Side-chain edits in a minibinder against a putative MutT-like protein from Frankia

The target was a putative MutT-like protein from Frankia.

Target sequence: MARRDFYNDPAAPKPNSIVPAATVVVPDERGRVLLIRRSDNGRWALPGGQMEVGESLPEAAAREVGEETGLTVEIIGILGTYTDPRHVIAYDDGEVRQQFAVCFEARVTGGTLLADGSEAKEARFVAVEELDTLNLHPSMRLRVDHFFARQSTPYLG

Starting binder sequence: EPLRDAYFTIREGLRQSQNPETRRVVRAKLKEARAALNSRGVNLAAAFAGAIRVLEELIEYARRNGIPYLEEMFEKSLREVREGQAAQ

Predicted starting complex, target first:
Amino acid sequence: MARRDFYNDPAAPKPNSIVPAATVVVPDERGRVLLIRRSDNGRWALPGGQMEVGESLPEAAAREVGEETGLTVEIIGILGTYTDPRHVIAYDDGEVRQQFAVCFEARVTGGTLLADGSEAKEARFVAVEELDTLNLHPSMRLRVDHFFARQSTPYLG
Amino acid sequence: EPLRDAYFTIREGLRQSQNPETRRVVRAKLKEARAALNSRGVNLAAAFAGAIRVLEELIEYARRNGIPYLEEMFEKSLREVREGQAAQ
């Protein structure tokens, strides 16, 4: 199913849907952060996805990390909300989804990276200085920047 | 690596599905595929057999429910897994 991402784009279609979602910042002890490479567009992102019926948002966050990366995590805090109405995704079926995400912080408690291969990495820890070399969505980069800014209260977006 | 590739193909199928029942079915099979993948260091033949079974079940589900993009995606993955199995 094709999707088009609009971020601060006046040509964006009018939203008709909101789906709660989570993203997760998972640092390692070396100051790197866990990113995934999306297979549909090759773009890098924080692990995350939509909340499903029957789970809380932190449960969705941890589940998405596990499914996408193989790592087990404990959700330890809220980095912020990322609900900018100028961030929309349009789908071929006519859904235009205004983004509604809570970004969490988490720590690794187990598991092994599923895709930690040398040349076809679908998930890996990425150093801060490498971020500019990746095709990382501006909203995802914003979340990573907020994490490293060490804000005393969650970001309100 | 064909077992890892199959797991991520099933994950991609889930990501492309918006129907709640389809998502539930594919997620359940994703969990089974993960178990098969995780077992490859202990019993590689069983890991391949498990992945093949999962993909066959997903193909049948997609066929019965008229979901051709999933059927095609999972059929391609099944061929790749079988090629990998034969190369063992």
């Amino acid at each position: 199913m094709a999707r088009r991402d609009f971020y601060n784009d006046p040509a964006a279609p009018k939203p008709n849907s909101i789906v709660p979602a989570a993203t997760v910042v998972v640092p390692d002890e070396r100051g790197r952060v866990l990113l995934i490479r999306r297979s549909d567009n090759g773009r890098w992102a924080l692990p995350g996805g939509q909340m499903e019926v029957g789970e809380s948002l932190p449960e969705a966050a941890a589940r998405e990390v596990g499914e996408e990366t193989g790592l087990t995590v404990e959700i330890i805090g809220i980095l912020g909300t990322y609900t900018d109405p100028r961030h929309v995704i349009a789908y071929d079926d006519g859904e235009v989804r205004q983004q509604f995400a809570v970004c969490f912080e988490a720590r690794v408690t187990g598991g092994t990276l599923l895709a930690d291969g040398s040349e076809a990495k679908e998930a890996r820890f990425v150093a801060v200085e490498e971020l500019d070399t990746l095709n990382l969505h501006p909203s995802m980069r914003l979340r990573v920047d907020h994490f490293f800014a060490r804000q005393s209260t969650p970001y309100l977006g | 690596e064909p077992l890892r590739d199959a797991y991520f193909t099933i994950r991609e199928g889930l990501r492309q599905s918006q129907n709640p029942e389809t998502r539930r079915v594919v997620r359940a099979k994703l969990k089974e595929a993960r178990a098969a993948l995780n077992s490859r260091g202990v019993n590689l033949a069983a890991a391949f057999a498990g992945a093949i079974r999962v993909l066959e079940e997903l193909i049948e589900y997609a066929r019965r429910n008229g979901i051709p993009y999933l059927e095609e995606m999972f059929e391609k993955s099944l061929r790749e897994v079988r090629e990998g199995q034969a190369a063992q």

All structures and binding outcomes described here were predicted by computation, and none was measured.

Step 1. Tryptophan in place of Phe8, in the binder's first helix, scored about level with the starting design, which remained the current lead. Phenylalanine had rested against the target's Leu114, and the larger ring kept that contact while also reaching target Glu68 and Lys121. The extra reach brought no evident benefit, suggesting that either aromatic ring covered the leucine well enough.

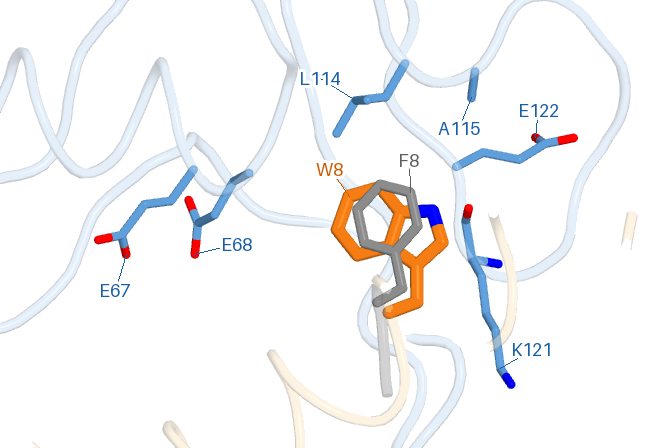
Tryptophan (orange) in place of binder Phe8 (gray), with target residues including Glu68, Leu114 and Lys121 in blue. Throughout, dashed lines are the polar contacts of just the one model drawn; the description keeps to bonds found in a majority of the models.

Step 2. With leucine in place of Arg4, near the start of the first helix, the binder came out ahead in the prediction. Arginine had only grazed the target's Leu114 and Ala115, whereas leucine settled against both. A nonpolar side chain probably suited these hydrophobic loop residues better than a long, charged one. The edit was carried forward.

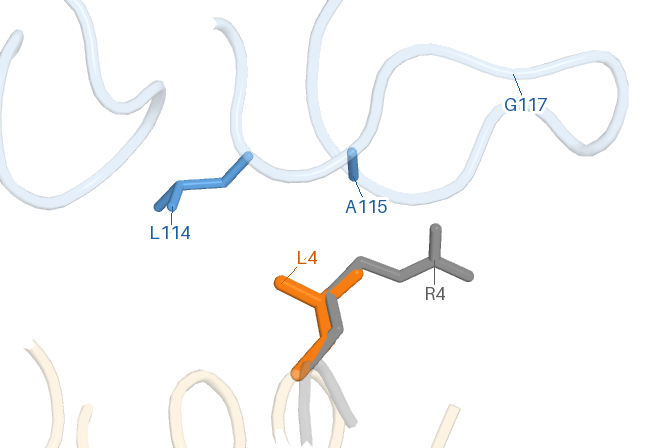
Leucine in place of binder Arg4, beside target Leu114, Ala115 and Gly117.

Step 3. Leucine in place of Arg11, also in the first helix, made a better predicted binder and joined the current lead. Arginine had lain against the target's Glu67 and Glu68 and formed a salt bridge with the latter. Leucine gave up the bridge but still touched both residues. Glutamates have nonpolar carbons below their charged tips, and covering those may have mattered more here than pairing charges.

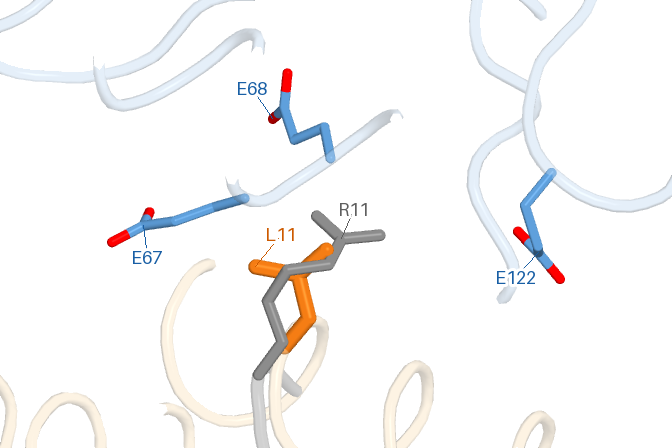
Leucine in place of binder Arg11, with target Glu67, Glu68 and Glu122.

Step 4. Lysine in place of Leu11, together with threonine in place of Arg23 in the binder's second helix, scored far below the current lead. Leu11 had covered target Glu67 and Glu68, while Arg23 had leaned on target Gln50 and formed a salt bridge with Glu52. The variant could not be placed reliably on the target. Losing that bridge was a plausible cost, but the two edits could not be judged separately, and neither was kept.

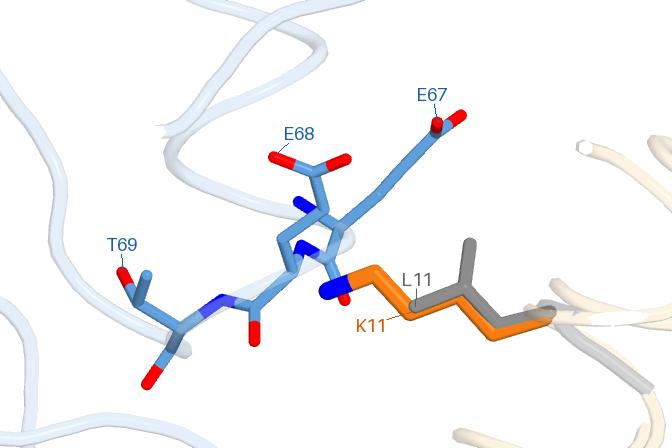
Lysine in place of binder Leu11, laid onto the earlier design's pose near target Glu67, Glu68 and Thr69.

Step 5. Glutamate in place of Gln18, in the loop after the binder's first helix, and tyrosine in place of Arg23 came out far behind and were dropped. No dependable bound arrangement emerged. Gln18 had touched the target's Tyr91, so glutamate may have brought a negative charge too near target Asp92 and Asp93. Tyrosine, meanwhile, could not replace arginine's salt bridge to target Glu52. Either edit, or both, could have been responsible.

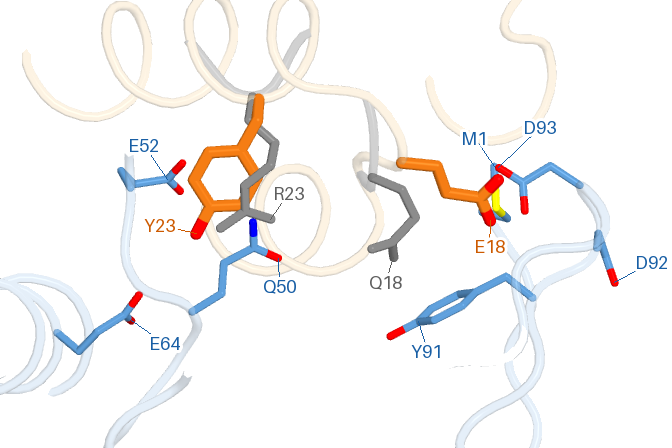
Glutamate and tyrosine in place of binder Gln18 and Arg23, overlaid on the earlier pose with target Gln50, Glu52, Tyr91 and Asp93.

Step 6. Arginine in place of Leu30, in the second helix, gave a much poorer predicted binder, so leucine stayed. Leu30 had sat against the target's Glu67, and the variant's position on the target was too uncertain to read contacts from. Although arginine might seem a natural partner for glutamate, it may have fitted less snugly or been repelled by the target's nearby Arg63.

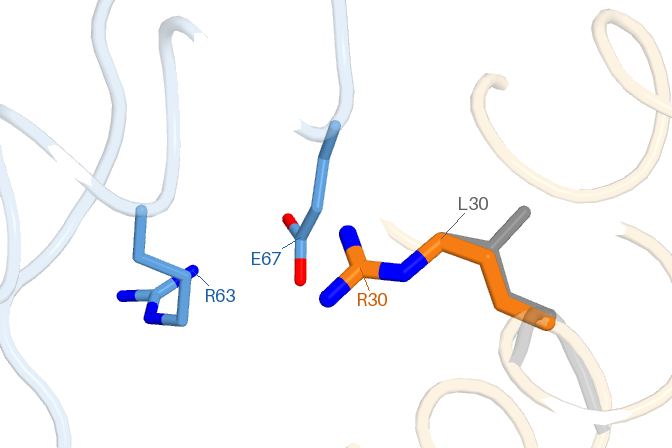
Arginine in place of binder Leu30, set on the earlier pose beside target Arg63 and Glu67.

Step 7. Serine in place of the binder's Gln18 scored above the current lead and was adopted. It preserved the contact with target Tyr91 and added a hydrogen bond to target Asp93. Elsewhere, the binder's Gln16 and its fourth-helix Tyr69 both came into contact with target Ala2. The shorter side chain may have let this end of the binder sit closer.

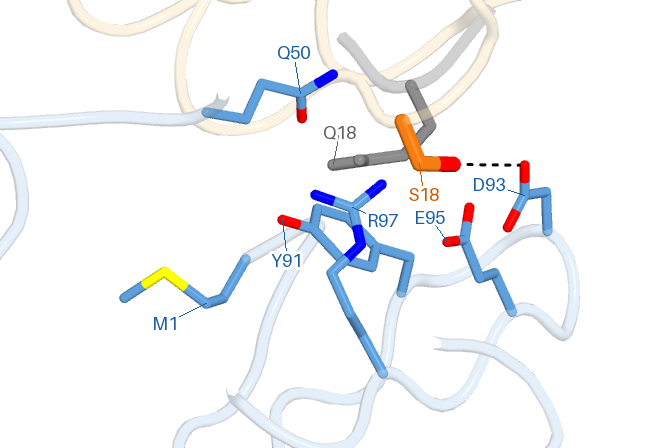
Serine in place of binder Gln18, with target Tyr91, Asp93, Glu95 and Arg97.

Step 8. With aspartate in place of Leu37, in the binder's second helix, the design fell far behind in the prediction and was set aside. Leucine had only brushed the target's Leu114, and the variant had no trustworthy placement, so contacts explained little. Aspartate is a poor helix former and is costly to bury, and it may have disturbed the binder's own fold.

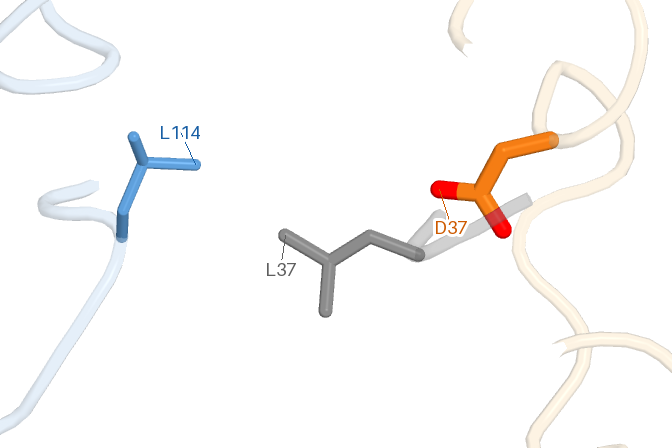
Aspartate in place of binder Leu37, superimposed on the earlier pose near target Leu114.

Step 9. Tyrosine in place of Asp5, in the binder's first helix, scored far below the current lead, and aspartate was retained. Asp5 had made no consistent contact with the target, yet the prediction no longer settled on a bound position once it was replaced. The contacts did not account for this result.

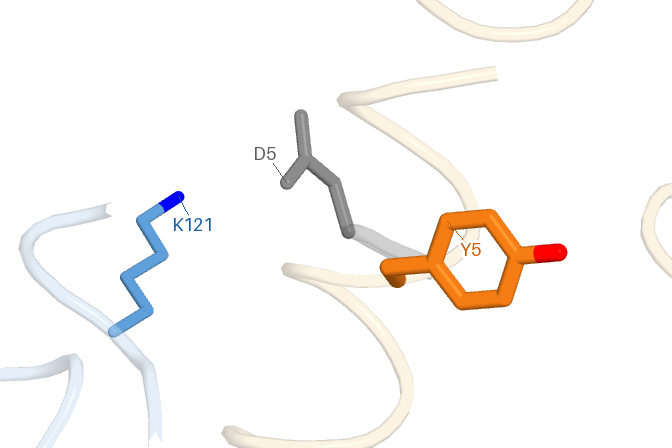
Tyrosine in place of binder Asp5, laid onto the earlier pose with target Lys121.

Step 10. Asparagine in place of Leu11 produced a far poorer predicted binder and was not kept. In the current lead, leucine lay against the target's Glu68, while the variant yielded no reliable complex. Asparagine is short and polar and tends to weaken helices. It probably lacked the nonpolar reach that leucine, and the stem of the original arginine, had supplied.

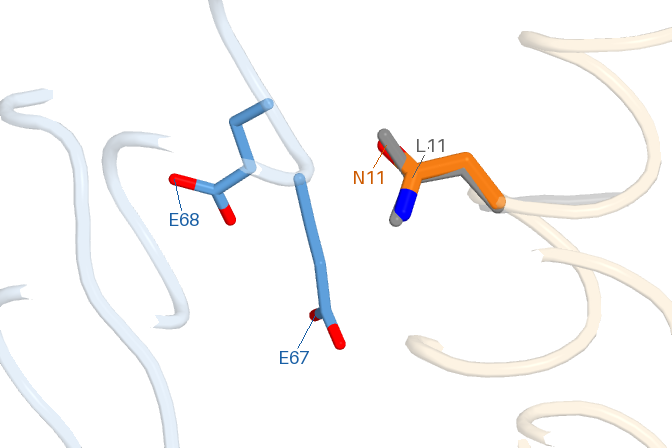
Asparagine in place of binder Leu11, overlaid on the earlier pose beside target Glu67 and Glu68.

Step 11. Two edits in the binder's loop, valine in place of Ser17 and alanine in place of Ser18, came out ahead, and both entered the current lead. Position 17 only skimmed the target's Tyr91, before and after. Ala18 stayed against Tyr91, lost serine's hydrogen bond to target Asp93 and gained contact with target Glu95. That bond thus appeared dispensable. A less polar loop may have suited the tyrosine ring, though neither edit could be credited alone.

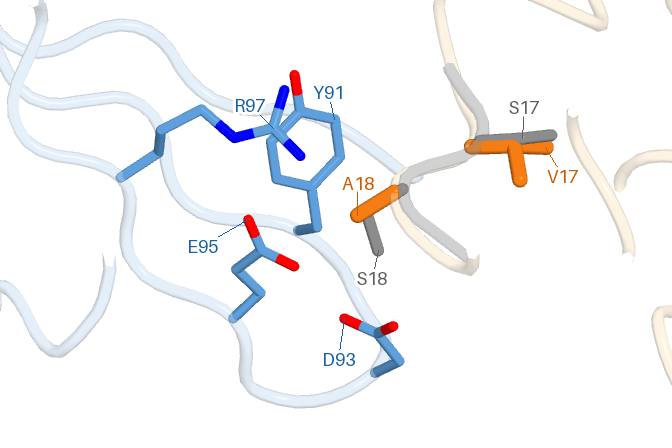
Valine and alanine in place of binder Ser17 and Ser18, with target Tyr91, Asp93, Glu95 and Arg97.

Step 12. Glutamine in place of the binder's Val17 scored far below the current lead, which kept its valine. That residue had made only glancing contact with target Tyr91, and the variant could not be positioned with any certainty. So light a contact did not explain so large a drop, although a change in the loop's shape was one possibility.

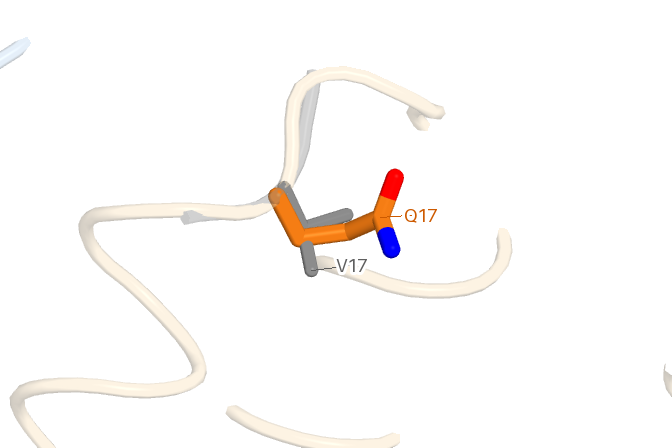
Glutamine in place of binder Val17, set on the earlier pose, with no target residue near enough to be drawn.

Step 13. The design with lysine in place of Phe8 was a poorer predicted binder and was not carried forward. Phenylalanine by then touched both Leu114 and Glu122 of the target. Lysine kept only the Glu122 contact, and the hydrogen bond from binder Glu12 to target Ser39 also disappeared. Since tryptophan had been tolerated here, covering Leu114 seemed more valuable than offering the glutamate a positive charge.

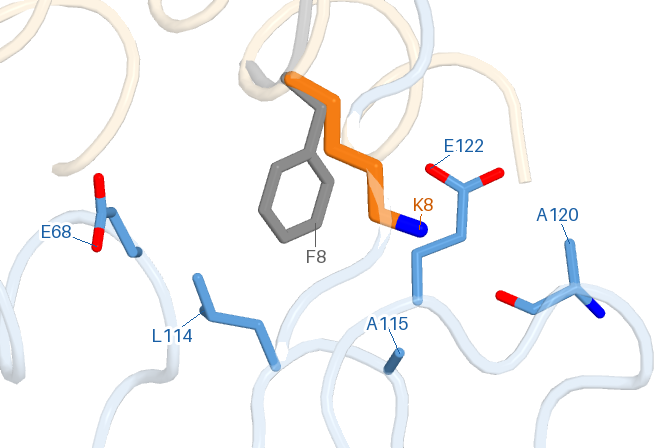
Lysine in place of binder Phe8, with target Glu68, Leu114 and Glu122.

Step 14. Glutamine in place of Arg27, in the binder's second helix, came out far behind in the prediction, so arginine remained. Arg27 had formed salt bridges with the target's Glu52, Glu64 and Glu67, despite lying close to the like-charged target Arg63. No credible bound model was obtained for the variant. A shorter, neutral side chain presumably could not engage this acidic cluster in the same way.

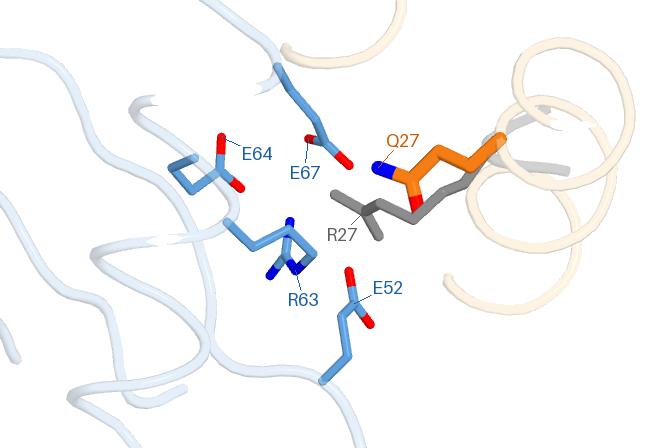
Glutamine in place of binder Arg27, superimposed on the earlier pose among target Glu52, Arg63, Glu64 and Glu67.

Step 15. Arginine in place of Tyr7, in the binder's first helix, scored far below the current lead and was discarded. Like tyrosine, it hydrogen-bonded to the backbone of target Glu67 and touched target Leu114. However, binder Glu12 lost its hydrogen bond to target Ser39, and binder Arg34 lost its contact with Leu114. The rigid ring may have held the wider interface in register in a way that flexible arginine could not.

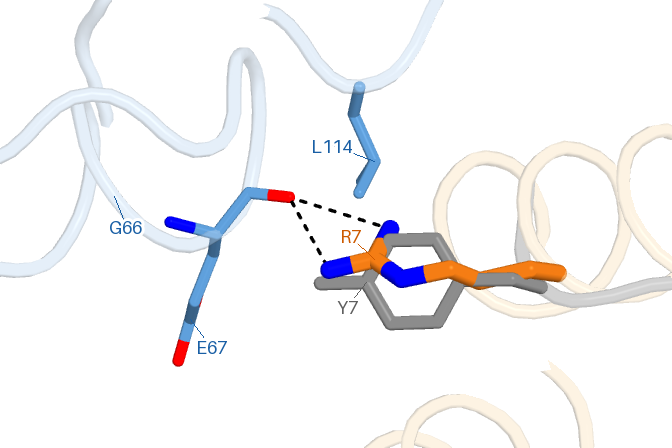
Arginine in place of binder Tyr7, beside target Gly66, Glu67 and Leu114.

The best design overall came from step 11 and was a far better predicted binder than the start, with a confidently modelled interface. It differed from the starting design by carrying Leu4, Leu11, Val17 and Ala18.

Final binder sequence: EPLLDAYFTILEGLRQVANPETRRVVRAKLKEARAALNSRGVNLAAAFAGAIRVLEELIEYARRNGIPYLEEMFEKSLREVREGQAAQ

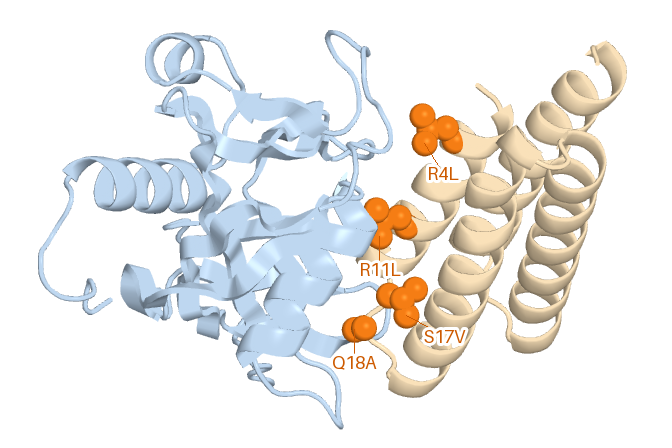
The final complex, with the target in pale blue, the binder in pale orange and side chains that differ from the start as orange spheres.

The predictions favored nonpolar cover for the target's Leu114 and Ala115, supplied by leucine at binder position 4, tyrosine at 7 and an aromatic ring at 8. They also preferred leucine to arginine at binder positions 11 and 30, even though these faced target Glu68 and Glu67. Positive charge was favored at binder Arg27, which reached into the target's cluster of Glu52, Glu64 and Glu67. The same may have held for binder Arg23, although it was only ever replaced alongside another edit. Near target Tyr91, the favored binder loop had a small residue at 18, with valine at 17 and alanine at 18 the best pair tried.

The binder's Glu12, Arg15, Gln16 and Arg34 made polar contacts with the target's Ser39, Glu68, Asp40 and Gly66 backbone, respectively, but were never edited, so their importance remained untested. The predictions weighed against swapping the rings at binder positions 7 and 8 for basic side chains, putting a short polar residue at 11 or removing the charge at 27. They also strongly disfavored tyrosine at 5, glutamine at 17 and aspartate at 37, so a position with little target contact was not necessarily free to change.